Mutating a minibinder against an alpha/beta hydrolase fold-3 protein

The target is an alpha/beta hydrolase fold-3 domain-containing protein from leotiomyceta.

Target sequence: MTESTRYIGHVHPSASLQAGLIIAGTSAGGSIANAVVYLNRDLGCPVKVTGQLLSVAPLLPISVVPEQYKKDYVSHEQNRDVAIPSPKMGQLFIDAYTPDSNSPLFACAVHPSGHAEIPPTYLQACGLDPLRDETFIYERILREENGIATRVDLYPGLPHHFWEFFPQLRKHVEKRTDDTVKGIQWLLKNDQA

Starting binder sequence: DDDDDDDMKIKIEKVEYDDITLNDEEIEVAFVRFKNNGKPRRILMFGGPGFDKDALDRLKKSN

Computed backbone of the complex, before any changes:
């Protein structure tokens, strides 16, 4: 019993465990990052999570959108025909909507235990992304309903994950990269430790 | 007037890249250790297709 706990102690030097951790993710990785944040909170892990960065992440499947937000959940229909490289995008949407739907980690935006202790959160959304409104709704849930500090960067007129699939859009890609650096800096300034 | 220049200094100490399998998916991961104004900090980044290496490269160069 205590041998497993001591092993964890050897892997996590005490300074590292308290050093503060930003959990970040892009696209499908954003869904994973979001789930890890709630899991860390709910399991009482000793790692101090001080920030969350979610870039164009699947966050709120249509099947669980709260009634009060249904009028704001239009980007999947608006942007259904936007040309995005199909194999990667198809896999990201399948991953967002087909994992274990009975788990509370399926849609942390409507997690049954709420959002207490969720850290400051930096989000990025693309205007032509089917996933756009999920970012806005989650941001409102965090900021307006739960008083959690948030920052959002929007890329109007640009498709999902455009910096990966359209690198020729150099000005937009450079701005997004610069914004990501500034978003990380913002999370560090909002560290509540 | 120069006293404010140290407010957001970030010094990247190590970036480690790995791949993990989660629910039969291969996910790229980056584990970043850095100091912010002398204090140790970490980022754990989960990517999918199009993992965000450009932001990490920008952070390494900005120091």
């Amino acid at each position: 019993m205590t041998e497993s706990t001591r092993y964890i102690g050897h892997v996590h030097p005490s300074a590292s465990l308290q050093a503060g951790l930003i959990i970040a993710g892009t696209s499908a990785g954003g869904s994973i990052a979001n789930a890890v944040v709630y899991l860390n909170r709910d399991l009482g892990c000793p790692v101090k999570v001080t920030g969350q960065l979610l870039s164009v992440a699947p966050l709120l499947p249509i099947s669980v959108v709260p009634e009060q937000y249904k009028k704001d959940y239009v980007s999947h229909e608006q942007n259904r025909d936007v040309a995005i490289p199909s194999p990667k995008m198809g896999q990201l949407f399948i991953d967002a909507y087909t994992p274990d739907s009975n788990s509370p980690l399926f849609a942390c935006a409507v997690h049954p235990s709420g959002h207490a202790e969720i850290p400051p959160t930096y989000l990025q959304a693309c205007g032509l992304d089917p996933l756009r409104d999920e970012t806005f709704i989650y941001e409102r849930i965090l900021r307006e309903e739960n008083g959690i500090a948030t920052r959002v960067d929007l890329y109007p007129g640009l498709p999902h994950h455009f910096w990966e699939f359209f690198p020729q859009l150099r000005k937009h890609v450079e701005k997004r990269t610069d914004d990501t650096v500034k978003g990380i800096q913002w999370l560090l300034k909002n560290d509540q430790a | 007037d120069d006293d404010d220049d140290d407010d957001m200094k970030i010094k990247i100490e190590k970036v480690e890249y790995d791949d993990i399998t989660l629910n039969d998916e291969e996910i790229e991961v980056a584990f970043v250790r850095f100091k912010n104004n002398g204090k140790p900090r970490r980022i754990l980044m989960f990517g999918g297709p199009g993992f965000d290496k450009d932001a990490l490269d920008r952070l390494k160069k900005s120091n």

Nothing here rests on measurement; every structure and every effect on binding is predicted.

1. For binding to the target, is mutating the binder's Phe46 to Glu and Arg58 to Ala an upgrade or a downgrade?

Result: A large predicted downgrade, so the starting design remains the template. Phe46, in the binder's third strand, lies against target Ile23, Gly29, Ile32, Ala33 and Val36, while Arg58, in its second helix, forms salt bridges with target Glu174 and Asp178. The mutant has no reliably modelled binding position. Putting a charge in a hydrophobic patch and removing salt bridges could both be costly.

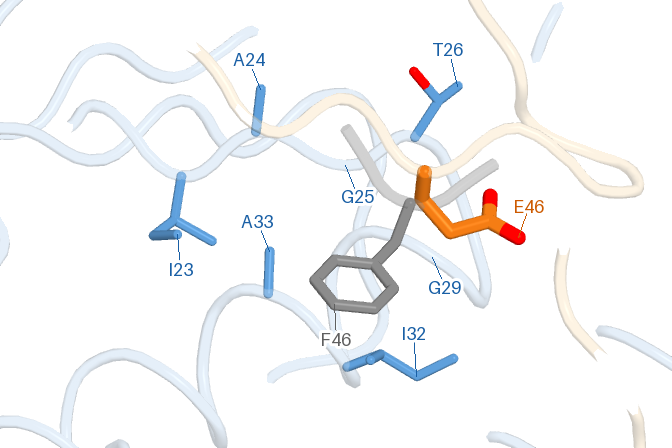
Phe46 to Glu near target Ile23, Ile32 and Ala33, with the old side chain gray, the new one orange and target residues blue. Dashes in these pictures mark polar contacts in a single prediction; the text follows the consensus of the predictions, so the two can differ.

2. Verdict on Arg41 to Leu with Met45 to Gln?

Result: Predicted to be strongly detrimental; the template stays. In the third strand, Arg41 hydrogen-bonds to the target's Ala19 backbone, rests on Leu188 and pairs with Asp191, while Met45 only grazes target Ala24. The mutant cannot be placed with confidence, leaving the responsible mutation unclear.

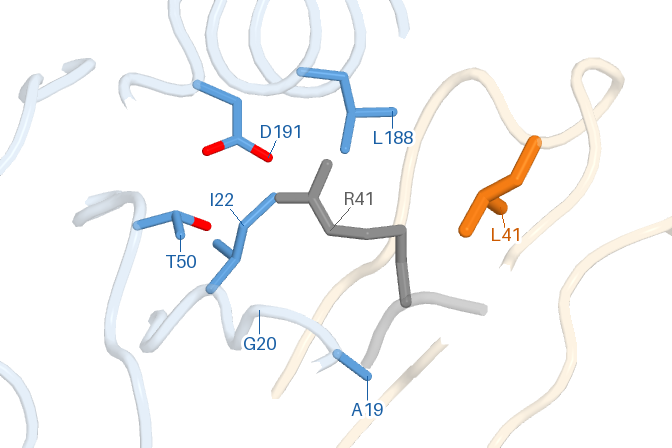
Arg41 to Leu, overlaid on the template's pose, near target Ala19, Leu188 and Asp191.

3. What's the verdict on Arg41 to Leu with Asp52 to Glu?

Result: Unfavourable, with much weaker predicted binding; neither is kept. Leu41 touches target Leu21 in place of arginine's three partners, and binder Ile43 loses target Ile184. Glu52, in the second helix, retains the salt bridge to target Arg176 and adds a hydrogen bond to Thr26. Suspicion falls on Leu41, shared with design 2, though it is never tested alone.

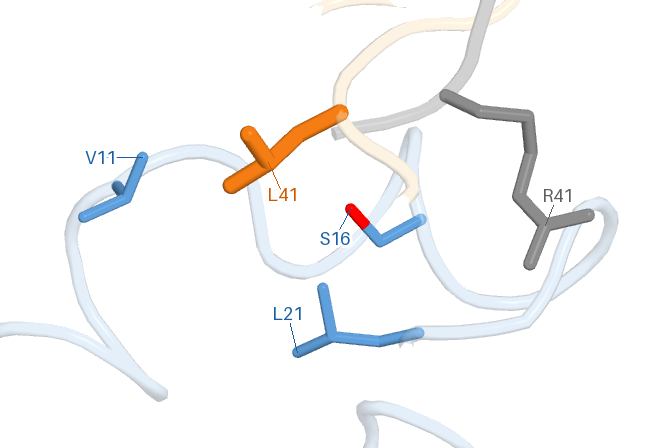
Arg41 to Leu, with the old binder overlaid on the new pose, near target Val11, Ser16 and Leu21.

4. Is Leu22 to Val with Ala55 to Thr an upgrade or a downgrade?

Result: A predicted upgrade, and this design becomes the template. Position 22, in the first strand, still touches target Ile32, and position 55, in the second helix, still touches target Thr180. Valine generally suits strands, but the unchanged contacts do not explain the gain.

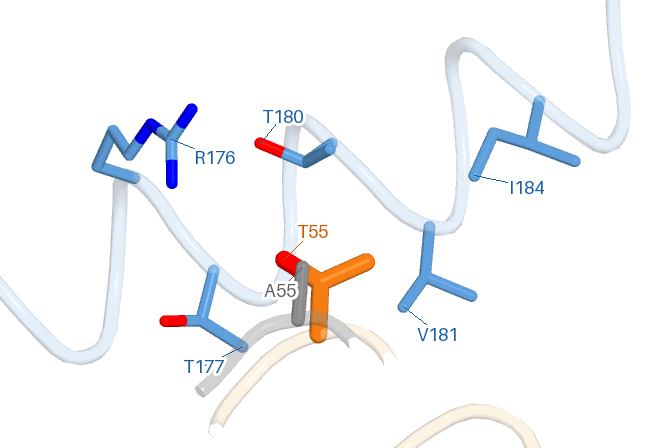
Ala55 to Thr near target Thr177, Thr180 and Val181.

5. Verdict on Ile20 to Leu, Val22 to Leu and Gly47 to Thr?

Result: Strongly detrimental in the prediction; the template stands. Neither residue at first-strand position 20 holds a lasting target contact, and both at 22 touch target Ile32. In the third strand, Gly47 brushes target Thr26 and Gly29, and Thr47 only Thr26. These small differences explain little, although a branched side chain may fit poorly where glycine sat.

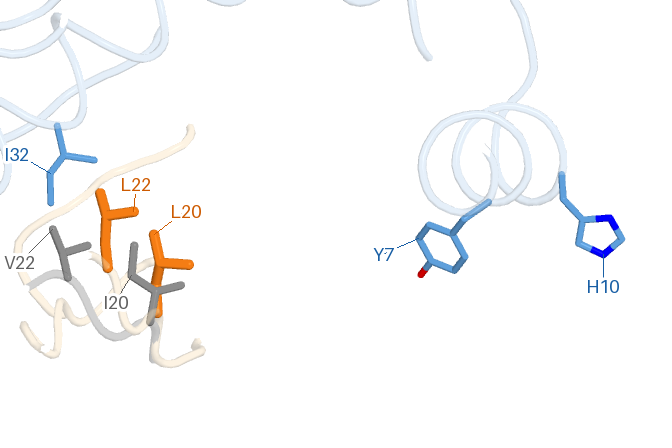
Val22 to Leu and Ile20 to Leu near target Tyr7, His10 and Ile32.

6. What's the verdict on Arg42 to Ser with Arg58 to Lys?

Result: Neutral. Predicted binding is about the same, and neither is kept. In the third strand, Ser42 gives up arginine's contacts with target Ala15 and Leu17 but keeps the backbone hydrogen bonds to Gly20 and Ile22, which probably matter more. Lys58 preserves the positive charge and the salt bridge to target Asp178.

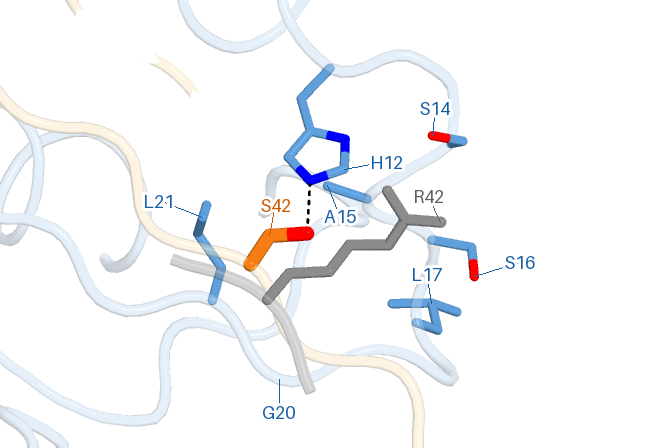
Arg42 to Ser near target Ala15, Leu17 and Gly20.

7. Is Arg41 to Met with Ser62 to Tyr an upgrade or a downgrade?

Result: Neither; a predicted sideways move that leaves the template in place. Met41 loses the salt bridge to target Asp191 but touches Gly20 and, unlike Leu41 in design 3, stays on Leu188. A long, flexible side chain may therefore count for more than charge here. At the end of the second helix, Ser62 skims target Gln185, whereas Tyr62 rests on Val181, which could offset a loss at 41.

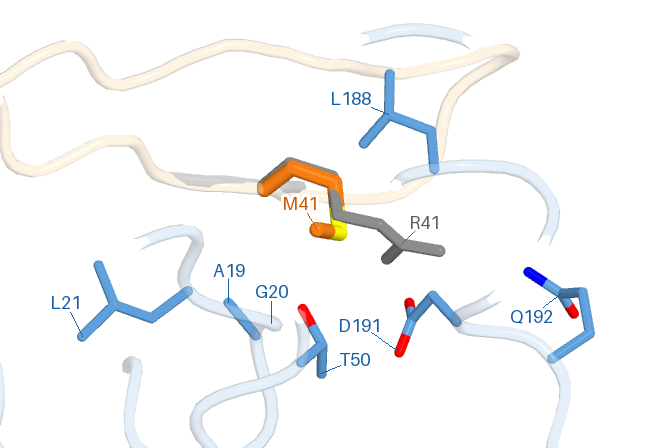
Arg41 to Met near target Gly20, Leu188 and Asp191.

8. Verdict on Phe34 to Met, Arg42 to Glu and Phe46 to Trp?

Result: Neutral by prediction; none is carried forward. Trp46 loses target Ile23 but still covers Gly29, Ile32, Ala33 and Val36, suggesting that this patch accepts a larger aromatic ring. Glu42 keeps its backbone pairing despite the reversed charge. In the second strand, Met34 makes lighter contact with target Leu188 than phenylalanine does.

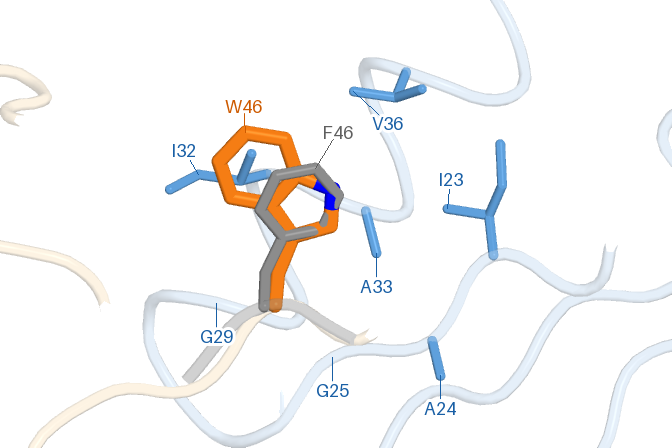
Phe46 to Trp near target Gly29, Ile32, Ala33 and Val36.

9. What's the verdict on Asn36 to Val with Arg42 to Ser?

Result: Neutral, with predicted binding essentially unchanged; the template stays. Val36, in the second strand, sits on target Leu188 as asparagine does, so the more hydrophobic side chain finds no new partner. Ser42 again keeps only the backbone hydrogen bonds.

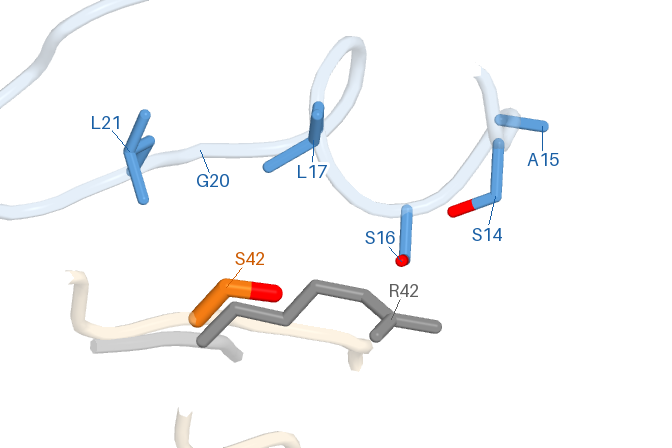
Arg42 to Ser near target Ala15, Ser16 and Gly20.

10. Is Asp5 to Leu with Ser62 to Tyr an upgrade or a downgrade?

Result: A predicted upgrade, giving a new template. Asp5, in the first helix, has no persistent target contact. Leu5 nestles against target Lys182, Gln185 and Lys189, whose side chains offer nonpolar stretches, and its backbone hydrogen-bonds to Gln185. Binder Asp2 and Asp4 gain salt bridges to target Arg151 and Lys189, and Tyr62 covers target Val181 and Gln185. Leu5 may anchor the acidic N-terminus, though its share cannot be separated from that of Tyr62.

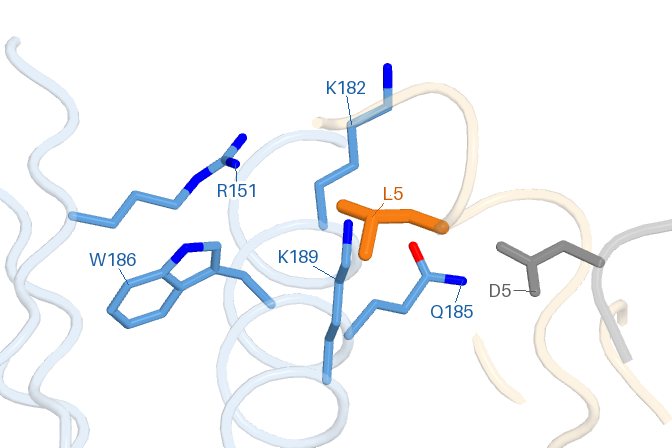
Asp5 to Leu, with the old binder overlaid on the new pose, near target Lys182, Gln185 and Lys189.

11. Verdict on Ile10 to Asp with Arg42 to Ile?

Result: Predicted to be strongly detrimental; both are discarded. In the template, first-strand Ile10 leans on target Leu188, and Arg42 contacts target Val11, Ala19 and Leu21 alongside its backbone pairing. No dependable complex emerges for the mutant. Since position 42 tolerates Ser and Glu, a charge at hydrophobic position 10 seems the likelier cause.

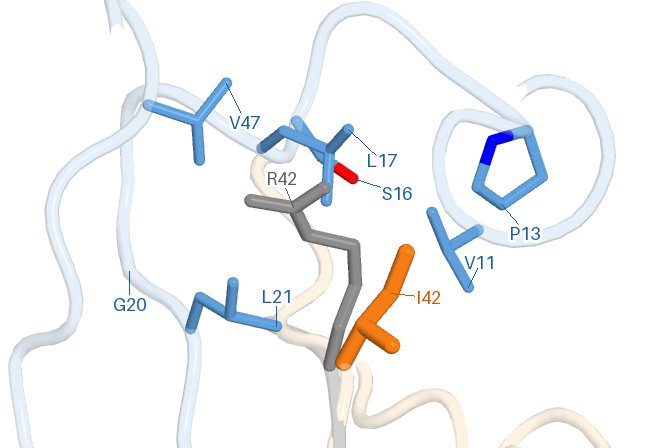
Arg42 to Ile near target Val11, Gly20 and Leu21.

12. What's the verdict on Glu13 to Leu, Phe51 to Trp and Asp52 to Ile?

Result: Favourable: predicted binding improves, and this becomes the template. In the second helix, Phe51 touches target Ile184, whereas the larger Trp51 spreads across Ala24, Gly25, Thr26 and Leu53. Ile52 gives up the salt bridge to target Arg176, and first-strand position 13 stays off the interface. The tryptophan's broad contact plausibly drives the gain, but the three mutations arrive together.

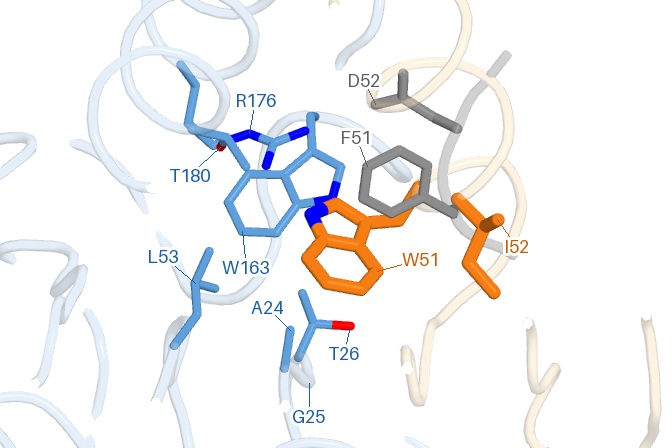
Phe51 to Trp and Asp52 to Ile, with the old binder overlaid on the new pose, near target Ala24, Thr26, Leu53 and Arg176.

13. Is Ile20 to Lys with Trp51 to Tyr an upgrade or a downgrade?

Result: A predicted downgrade; the template holds. Tyr51 touches target Thr26 and Arg176 but leaves Ala24, Gly25 and Leu53, so a single ring may fill this site less well. Lys20 loses isoleucine's faint contact with target Ile32. Binder Leu5 also loses target Trp186, Lys189 and its hydrogen bond to Gln185.

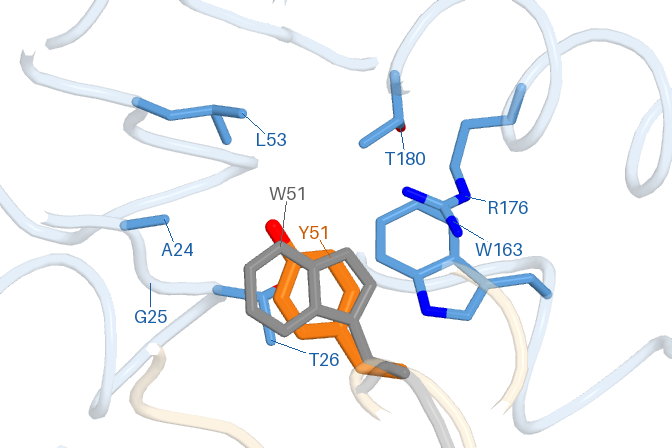
Trp51 to Tyr near target Thr26, Leu53 and Arg176.

14. Verdict on Asp18 to Asn, Thr21 to Ile and Trp51 to Met?

Result: Detrimental to predicted binding; none is kept. First-strand positions 18 and 21 hold no stable target contact before or after. Met51 trades tryptophan's broad contact for glancing ones with target Thr26, Trp163 and Arg176. Together with design 13, this suggests that the large, flat indole ring matters.

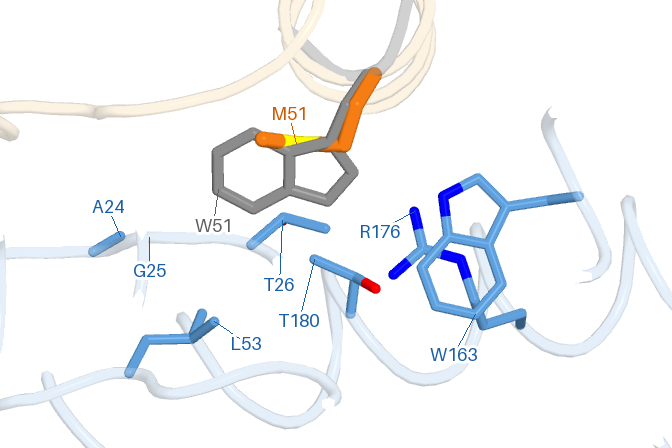
Trp51 to Met near target Thr26, Trp163 and Arg176.

15. What's the verdict on Ile20 to Met with Arg42 to Ser?

Result: Neutral. Predicted binding hardly moves, and the template stays. Met20 reaches target Glu3, Tyr7 and Ile32, where isoleucine only brushes Ile32. Ser42 drops target Ala19 and Leu21 but keeps its backbone pairing. The changes may cancel, or both may matter little.

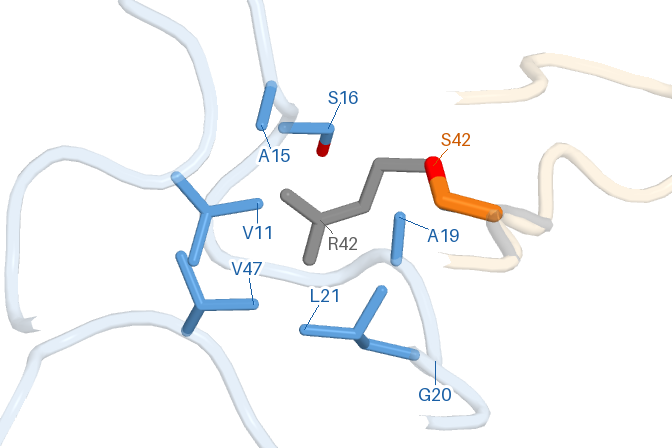
Arg42 to Ser near target Ala19, Gly20 and Leu21.

The best overall is design 12, predicted to bind far better than the start. It carries Asp5 to Leu, Glu13 to Leu, Leu22 to Val, Phe51 to Trp, Asp52 to Ile, Ala55 to Thr and Ser62 to Tyr.

Final binder sequence: DDDDLDDMKIKILKVEYDDITVNDEEIEVAFVRFKNNGKPRRILMFGGPGWIKDTLDRLKKYN

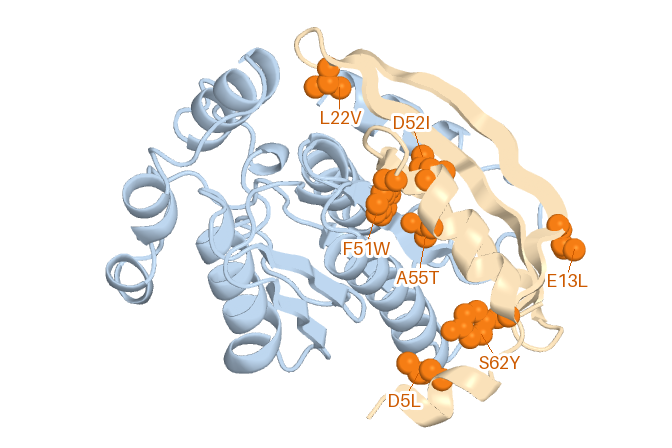
The final complex, with the target pale blue, the binder pale orange and the side chains that differ from the start as orange spheres.

What does this target want from a binder? The predictions favour a strand whose backbone, at binder positions 42, 44 and 46, pairs with target Gly20, Ile22, Ala24 and Thr26. The side chain at 42 can vary. They favour an aromatic ring at 46 against target Ile32, Ala33 and Val36, and tryptophan at 51 against target Ala24 to Thr26 and Leu53.

Along the target's helix from Thr177 to Lys189, the favoured design places Leu5, Met8, Phe34, Ile43, Leu59 and Tyr62 as largely nonpolar cover. Arg or Lys at binder position 58 pairs with target Asp178, and a long side chain at 41, Arg or Met, reaches target Leu188. The salt bridge from position 52 appears dispensable.

The predictions argue against acidic residues at binder positions 10 and 46, leucine at 41, threonine at 47 and smaller replacements for Trp51, although each was tested only alongside other mutations.